# Minibinder substitutions against a DUF4286 domain-containing protein

The target was a DUF4286 domain-containing protein from an Acidobacteriota bacterium, and the sequence used may represent a single domain of it.

Target sequence: MLVYEVTVCLQYADEEAFRGFMTEAHIPDIVATGCFDQVSFQRLGEKHFRTQYQALHQEDLDRYLTQHAPQFREDFLKHFPGETEVERQVWTIEQSWS

Starting minibinder, 80 residues: GIEAIPKGRSKDLTLGVLIFHFFLNYDGEEYFVEAYRALEKDEDGEHEYSFNFSKEELLSEEVIEEAEELIEEMVEEELN

Backbone model:
Amino acid sequence: MLVYEVTVCLQYADEEAFRGFMTEAHIPDIVATGCFDQVSFQRLGEKHFRTQYQALHQEDLDRYLTQHAPQFREDFLKHFPGETEVERQVWTIEQSWS
Amino acid sequence: GIEAIPKGRSKDLTLGVLIFHFFLNYDGEEYFVEAYRALEKDEDGEHEYSFNFSKEELLSEEVIEEAEELIEEMVEEELN
């Protein structure tokens, strides 16, 4: 299991507009790709957000990254064409407890 | 001509790159282009580049090469 993590720090984007776009359009559309089995959208503080996309297998994440991700980045930048600080990384889940 | 409009950058820690985002205007059509610049220098002391173009099939090899050269120059100017 893998977690694709995207952290966004808003520089000049309107926070309420960003939150609305993410929750009402962007993340739901990414979920609809079927590449991820769990997605969470989190806030650290003012203008600091993180989305974690859990994929069951490397193949699912690879399919997202090659077939979908560029179009979602393009769409995001059309909505928020400004200076944002974005970091991405992939975590491998070593073990889970529930 | 080719016009490249910068739209920000991001960092991918797993791939070890900076990603620079552009909208490219050519022949009345808009393309989304991403330049991936390695964070670490290669053996020659240079940062390696690779590119991703939306709708790449609509562009000739010559236009792709010209856009890559333009964008790489723009990125290096921004970083210096």
């Amino acid at each position: 299991m893998l977690v694709y993590e995207v952290t966004v720090c808003l520089q000049y984007a309107d926070e309420e507009a960003f939150r609305g776009f993410m929750t009402e359009a962007h993340i739901p559309d990414i979920v609809a790709t079927g590449c991820f089995d769990q997605v969470s959208f989190q806030r650290l503080g003012e203008k600091h957000f993180r989305t974690q996309y859990q994929a069951l297998h490397q193949e699912d994440l690879d399919r997202y990254l090659t077939q979908h991700a560029p179009q979602f980045r393009e769409d995001f930048l059309k909505h928020f064409p400004g200076e944002t600080e974005v970091e991405r990384q992939v975590w491998t889940i070593e073990q889970s407890w529930s | 001509g080719i016009e490249a409009i910068p739209k920000g950058r991001s960092k991918d820690l797993t791939l070890g790159v900076l990603i620079f985002h552009f909208f490219l205007n050519y022949d009345g059509e808009e393309y989304f282009v991403e330049a991936y610049r390695a964070l670490e220098k290669d053996e020659d002391g240079e940062h390696e580049y690779s590119f991703n173009f939306s709708k790449e099939e609509l562009l000739s090899e010559e236009v792709i090469e010209e856009a890559e050269e333009l964008i790489e120059e723009m990125v290096e100017e921004e970083l210096n």

The site on the target comprised a helix face (P70, R73, E74, L77 and K78), a loop (F80 to G82) and a strand (V86 to V90). The binder's first strand and the loop after it ran along the target strand, while side chains from its second and third strands met the helix.

All structures and outcomes described here came from computation, and none was measured. Each variant was made from the best design up to that point, called the baseline, and compared with it. Substitutions always refer to the binder.

## The sheet facing the target helix

Under E30Q, predicted affinity for the target held steady. Binder E30, on the third strand, had formed a salt bridge with target K78 while sitting near the like charge of target E74. The neutral glutamine only grazed K78. Removing an attraction and a repulsion together may have left little net change, and the substitution was not kept.

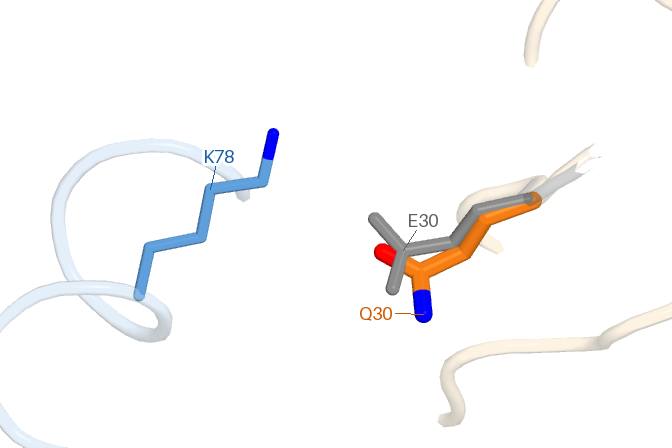
E30Q beside target K78, with the old side chain in gray, the new one in orange and the target residue in blue. Throughout, dashed lines are the polar contacts of just the one model drawn; the discussion ignores those that don't recur across predictions.

With T14Y+F23D+F32H, the binder's predicted affinity fell sharply. Binder Y14 gave up the threonine's hydrogen bond to the backbone of target V90, although it bonded to target Q58 and lay against L61, L65, Q89 and V90. At the helix, binder D23 lost the phenylalanine's packing against target E74 and K78. Binder H32 touched and hydrogen-bonded to E74 but no longer reached R73 or L77, and the salt bridge from binder E30 disappeared. The loss of aromatic cover on the helix plausibly outweighed the new loop contacts, and the baseline stayed.

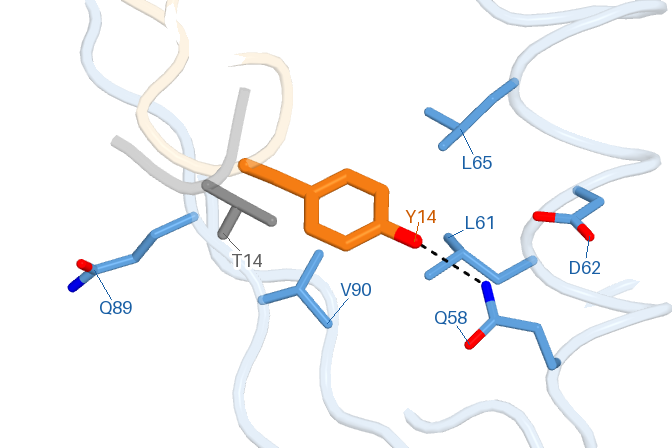
T14Y with target Q58, L61, D62, L65, Q89 and V90.

Had R9L+F23Y+E34W gone ahead, it would have displaced a baseline predicted to bind far better. In that baseline, binder R9 brushed target V86, binder F23 rested on target E74 and K78, and binder E34 packed against target R73 in a salt bridge. The variant could not be placed reliably on the target, so its contacts offered no explanation. Exchanging the charge partner of R73 for a bulky neutral ring was one possible cause.

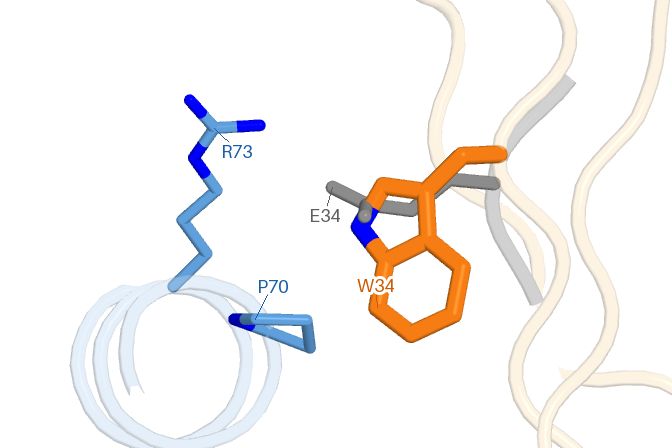
E34W with target P70 and R73.

## Between the target strand and helix

When S10I+H21W was put into the binder, predicted affinity dropped steeply. Binder S10, on the first strand, had touched target V86 and hydrogen-bonded to R88, while binder H21, on the second, lay against target L77. No trustworthy arrangement of the complex emerged for the variant, which was discarded. Both replacements were larger, so crowding was a reasonable but unconfirmed explanation.

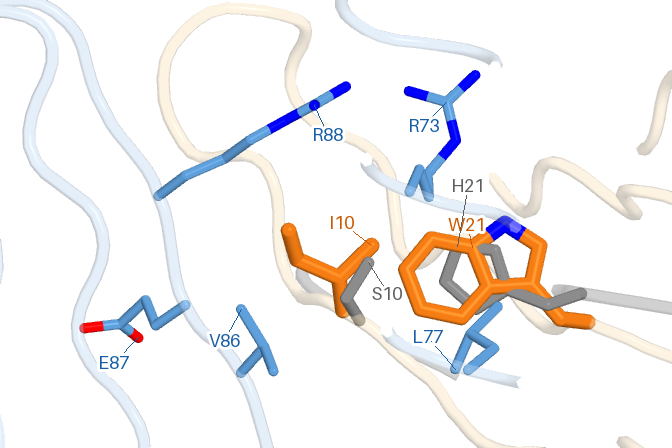
S10I+H21W with target R73, L77, V86, E87 and R88.

Under S10A+H21Y+R37Y, modelled affinity went up, and all three substitutions entered the baseline. Binder A10 still touched target V86 but could not hydrogen-bond to R88 through its side chain. Binder Y21 now bonded to that arginine while keeping a ring against target L77. Binder position 37 had no stable contact before or after.

Elsewhere, binder K7 gained a backbone hydrogen bond with target G82. Binder D12 lost its packing against target R88, and target R73 lost the packing of binder E34 and the hydrogen bond from binder Y36. Tyrosine seemed suited to a spot between a leucine and an arginine, offering a ring to one and a hydroxyl to the other, but its contribution was not isolated.

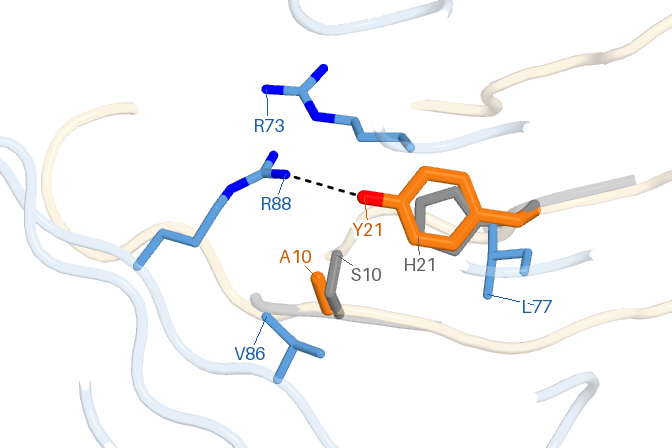
S10A+H21Y with target R73, L77, V86 and R88.

With I19Y+F23E, computed affinity fell, and the pair was dropped. Binder I19 had only skimmed target R88, and the tyrosine did little more, lightly touching R73 and R88. Binder E23 lost the hold that phenylalanine had on target E74 and K78, and binder L13 came away from target E87. As with the earlier aspartate, an acid at position 23 found no steady partner, perhaps because it lacked the ring's flat surface and was repelled by target E74.

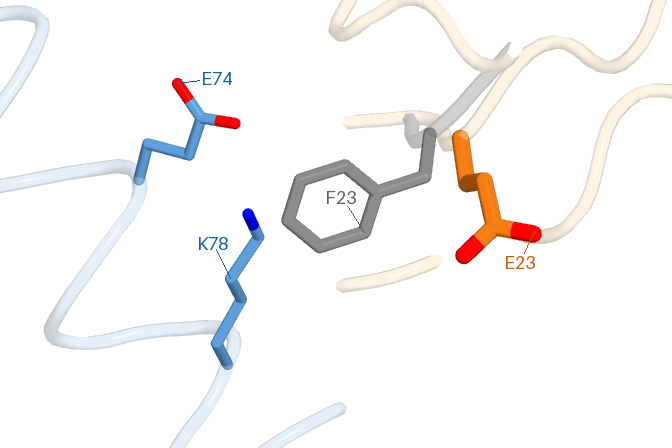
F23E with target E74 and K78.

## The paired strands and surrounding positions

Had T14S gone ahead, the baseline would merely have been matched in predicted binding, so the threonine stayed. Both residues, in the loop after the binder's first strand, hydrogen-bonded to the backbone of target V90 and packed against that valine. The threonine's extra methyl group apparently added little.

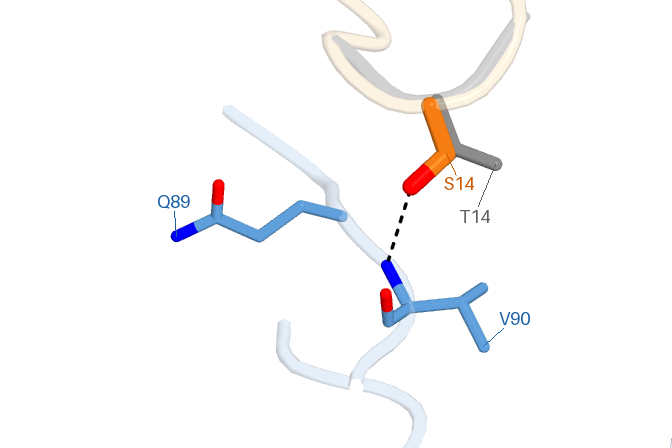
T14S with target Q89 and V90.

When T14S+D42E was put into the binder, expected affinity held. Serine again reproduced the contacts with target V90, and binder loop position 42 made no lasting contact with either acid in place. This agreed with the result for T14S alone, and neither substitution was carried forward.

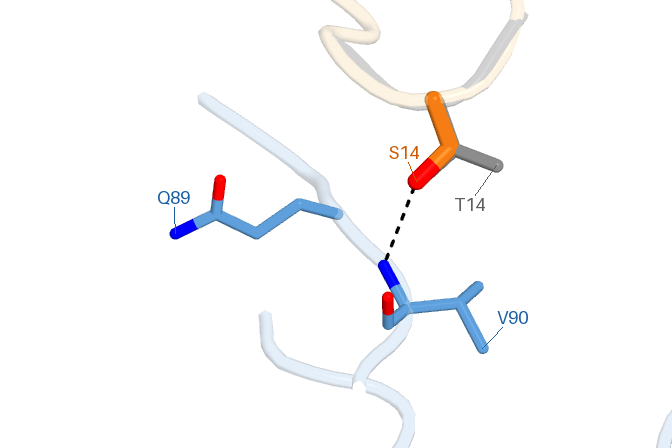
T14S, from the T14S+D42E variant, with target Q89 and V90.

Under R9E+K11R+F32N, predicted affinity went down by a wide margin. Binder position 9 remained at the fringe of target V86. Binder R11 kept the backbone hydrogen bonds to target V86 and R88 and added packing against E87. The clearest loss was at binder position 32, where phenylalanine had spanned target R73, E74 and L77 and asparagine reached only E74. A small polar side chain probably covered this helix face poorly, although the charge reversal at position 9 could also have contributed. The variant was set aside.

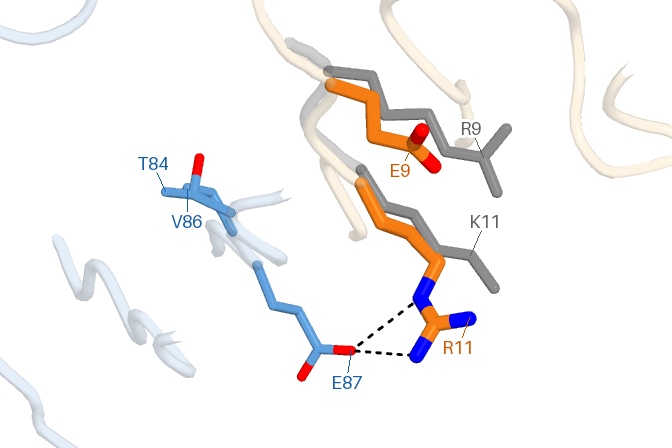
R9E+K11R with target T84, V86 and E87.

With K11N+D12Q+N52L, modelled affinity fell heavily, leaving the baseline unchanged. Binder N11 preserved the backbone pairing, and binder L52, on the fourth strand, packed against target P70 where asparagine had hardly reached it. However, binder D12 formed a salt bridge with target R88 in this baseline, and glutamine replaced that with packing alone. Binder L13 also lost contact with target E87. The missing charge pair may have mattered, as may asparagine's low preference for strands, but the effects could not be separated.

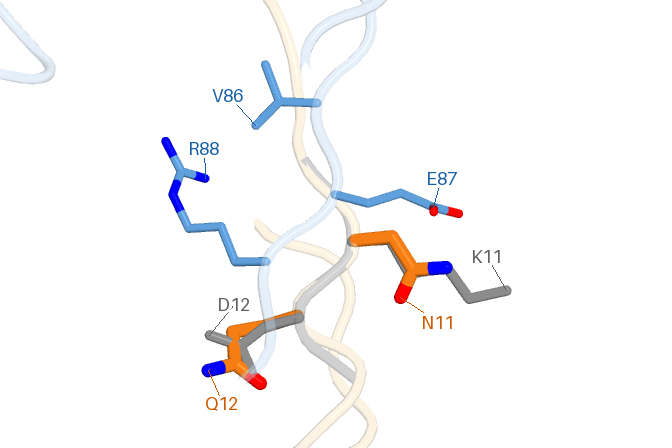
K11N+D12Q with target V86, E87 and R88.

## The binder sheet and its loops

Once I19A went ahead, the baseline was outperformed in predicted binding, and this variant replaced it. The isoleucine, on the binder's second strand, had made only glancing contact with target R88, and alanine had no steady contact at all. The gains appeared on the neighbouring strand, where binder E34 packed against target P70 and binder Y36 recovered its hydrogen bond to target R73. Removing bulk may have let the sheet settle more closely against the helix.

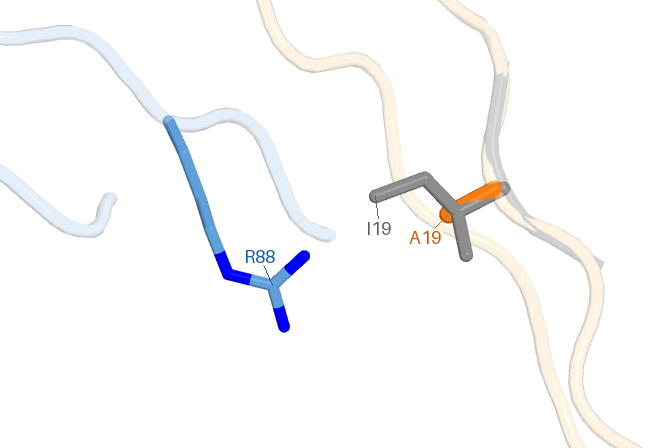
I19A with target R88.

When E48P was put into the binder, computed affinity stayed about level. Neither glutamate nor proline at this loop position engaged the target steadily. The loop seemed to tolerate the more rigid residue without benefit, and the substitution was not kept.

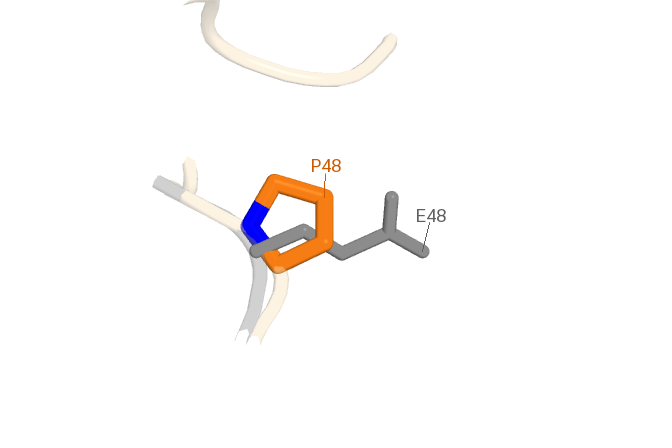
E48P, with no target residue near enough to be drawn.

Under D12S+Y36R, predicted affinity went far down, and the baseline was retained. Binder D12 by then touched target R88 only lightly, while binder Y36 hydrogen-bonded to target R73. The variant had no dependable placement, so its new contacts were unknown. Removing an acid near one target arginine and adding a positive charge near another would be expected to worsen the charge match.

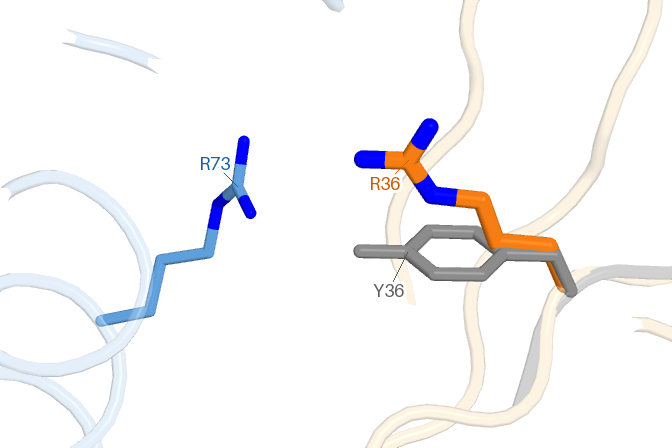
Y36R with target R73, the variant superimposed on the earlier design's pose.

## The target helix and adjoining loop

With K7L+F32M+Y36F, expected affinity fell. Binder L7 kept the backbone bond to target G82 and gained packing against L77. Binder F32 had covered target P70, R73, E74 and L77 in this baseline, whereas methionine met only E74. Binder F36, lacking the hydroxyl, lost the bond to target R73, and binder Y21 and E34 stopped packing against target R73 and P70, respectively. These losses along the helix probably outweighed the added contact, and the variant was dropped.

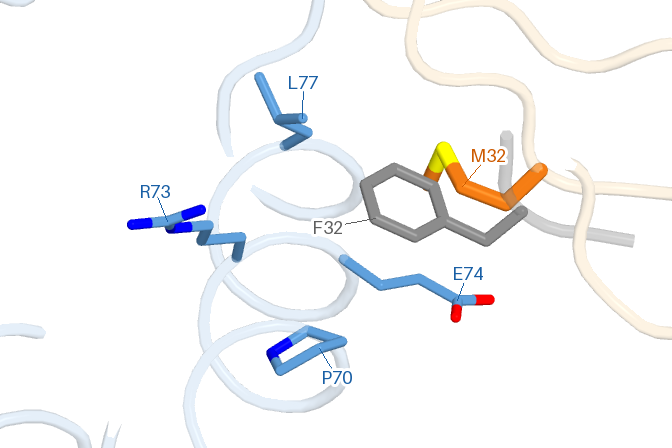
F32M with target P70, R73, E74 and L77.

Had K7F+D12H+F32Y been adopted, a much stronger predicted binder would have been given up, so the baseline stood. Binder F7 lay against target L77 with the bond to G82 intact, and binder H12 packed against target R88. Binder Y32 retained target P70 and E74 but lost R73 and L77. Even an added hydroxyl may have been enough to shift this ring, though the other substitutions could have shared the blame.

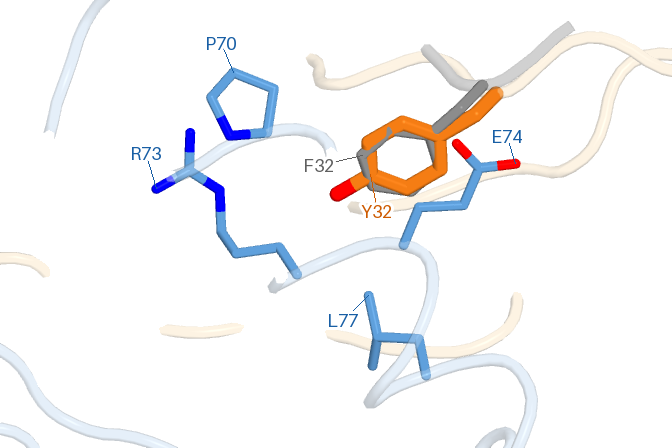
F32Y with target P70, R73, E74 and L77.

When K7V+L13K was put into the binder, predicted affinity rose, and both substitutions were kept. Binder V7 held the backbone bond to target G82 and nestled against L77 and P81. Binder K13 preserved the leucine's backbone bond to target R88 and its packing against E87 and Q89, and added a hydrogen bond to Q89. Binder F23 also reached target L77. Valine plausibly suited the small nonpolar patch, while lysine offered both a hydrocarbon stem and a polar tip, but neither was tested alone.

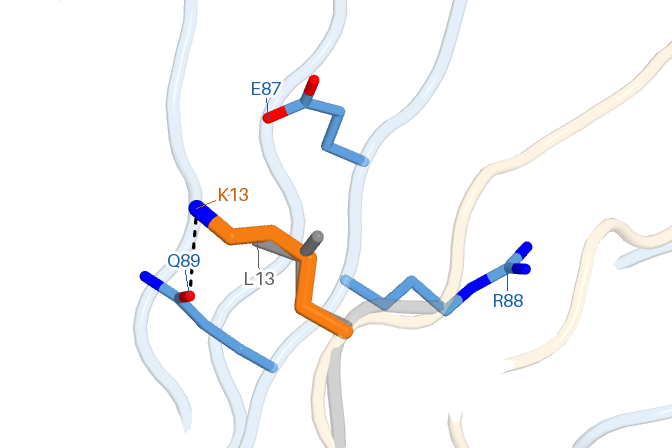
L13K with target E87, R88 and Q89.

## The whole interface

The best design carried K7V+S10A+L13K+I19A+H21Y+R37Y. It was predicted to bind far better than the starting minibinder, and its interface was modelled with confidence.

Final sequence: GIEAIPVGRAKDKTLGVLAFYFFLNYDGEEYFVEAYYALEKDEDGEHEYSFNFSKEELLSEEVIEEAEELIEEMVEEELN

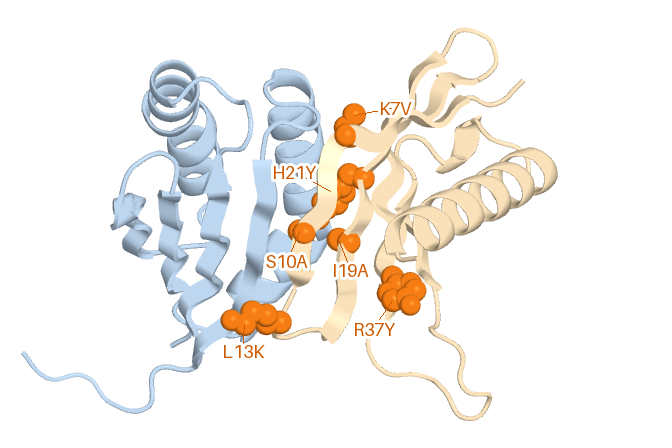
The final complex, with the target in pale blue, the binder in pale orange and the side chains that differ from the start as orange spheres.

Along the target strand and loop, the predictions favored backbone pairing from binder positions 7, 11 and 13 to target G82, V86 and R88. The best combination had a compact hydrophobic residue at binder position 7, a small one at 10 and lysine at 13. Either threonine or serine at 14 supplied the bond to the backbone of target V90.

Over the target helix, they favored phenylalanines at binder positions 23 and 32, with tyrosine at 21 linking target L77 and R88. Target R73 was best served by binder E34 and Y36, and alanine was preferred to isoleucine at binder position 19.

The choices to avoid were inferred from variants with several substitutions, so each remained tentative. Predicted binding was weaker in variants with an acid at binder position 23, any tested replacement of F32 or D12, bulky residues at both 10 and 21, or the loss of E34 or Y36 as a partner for target R73.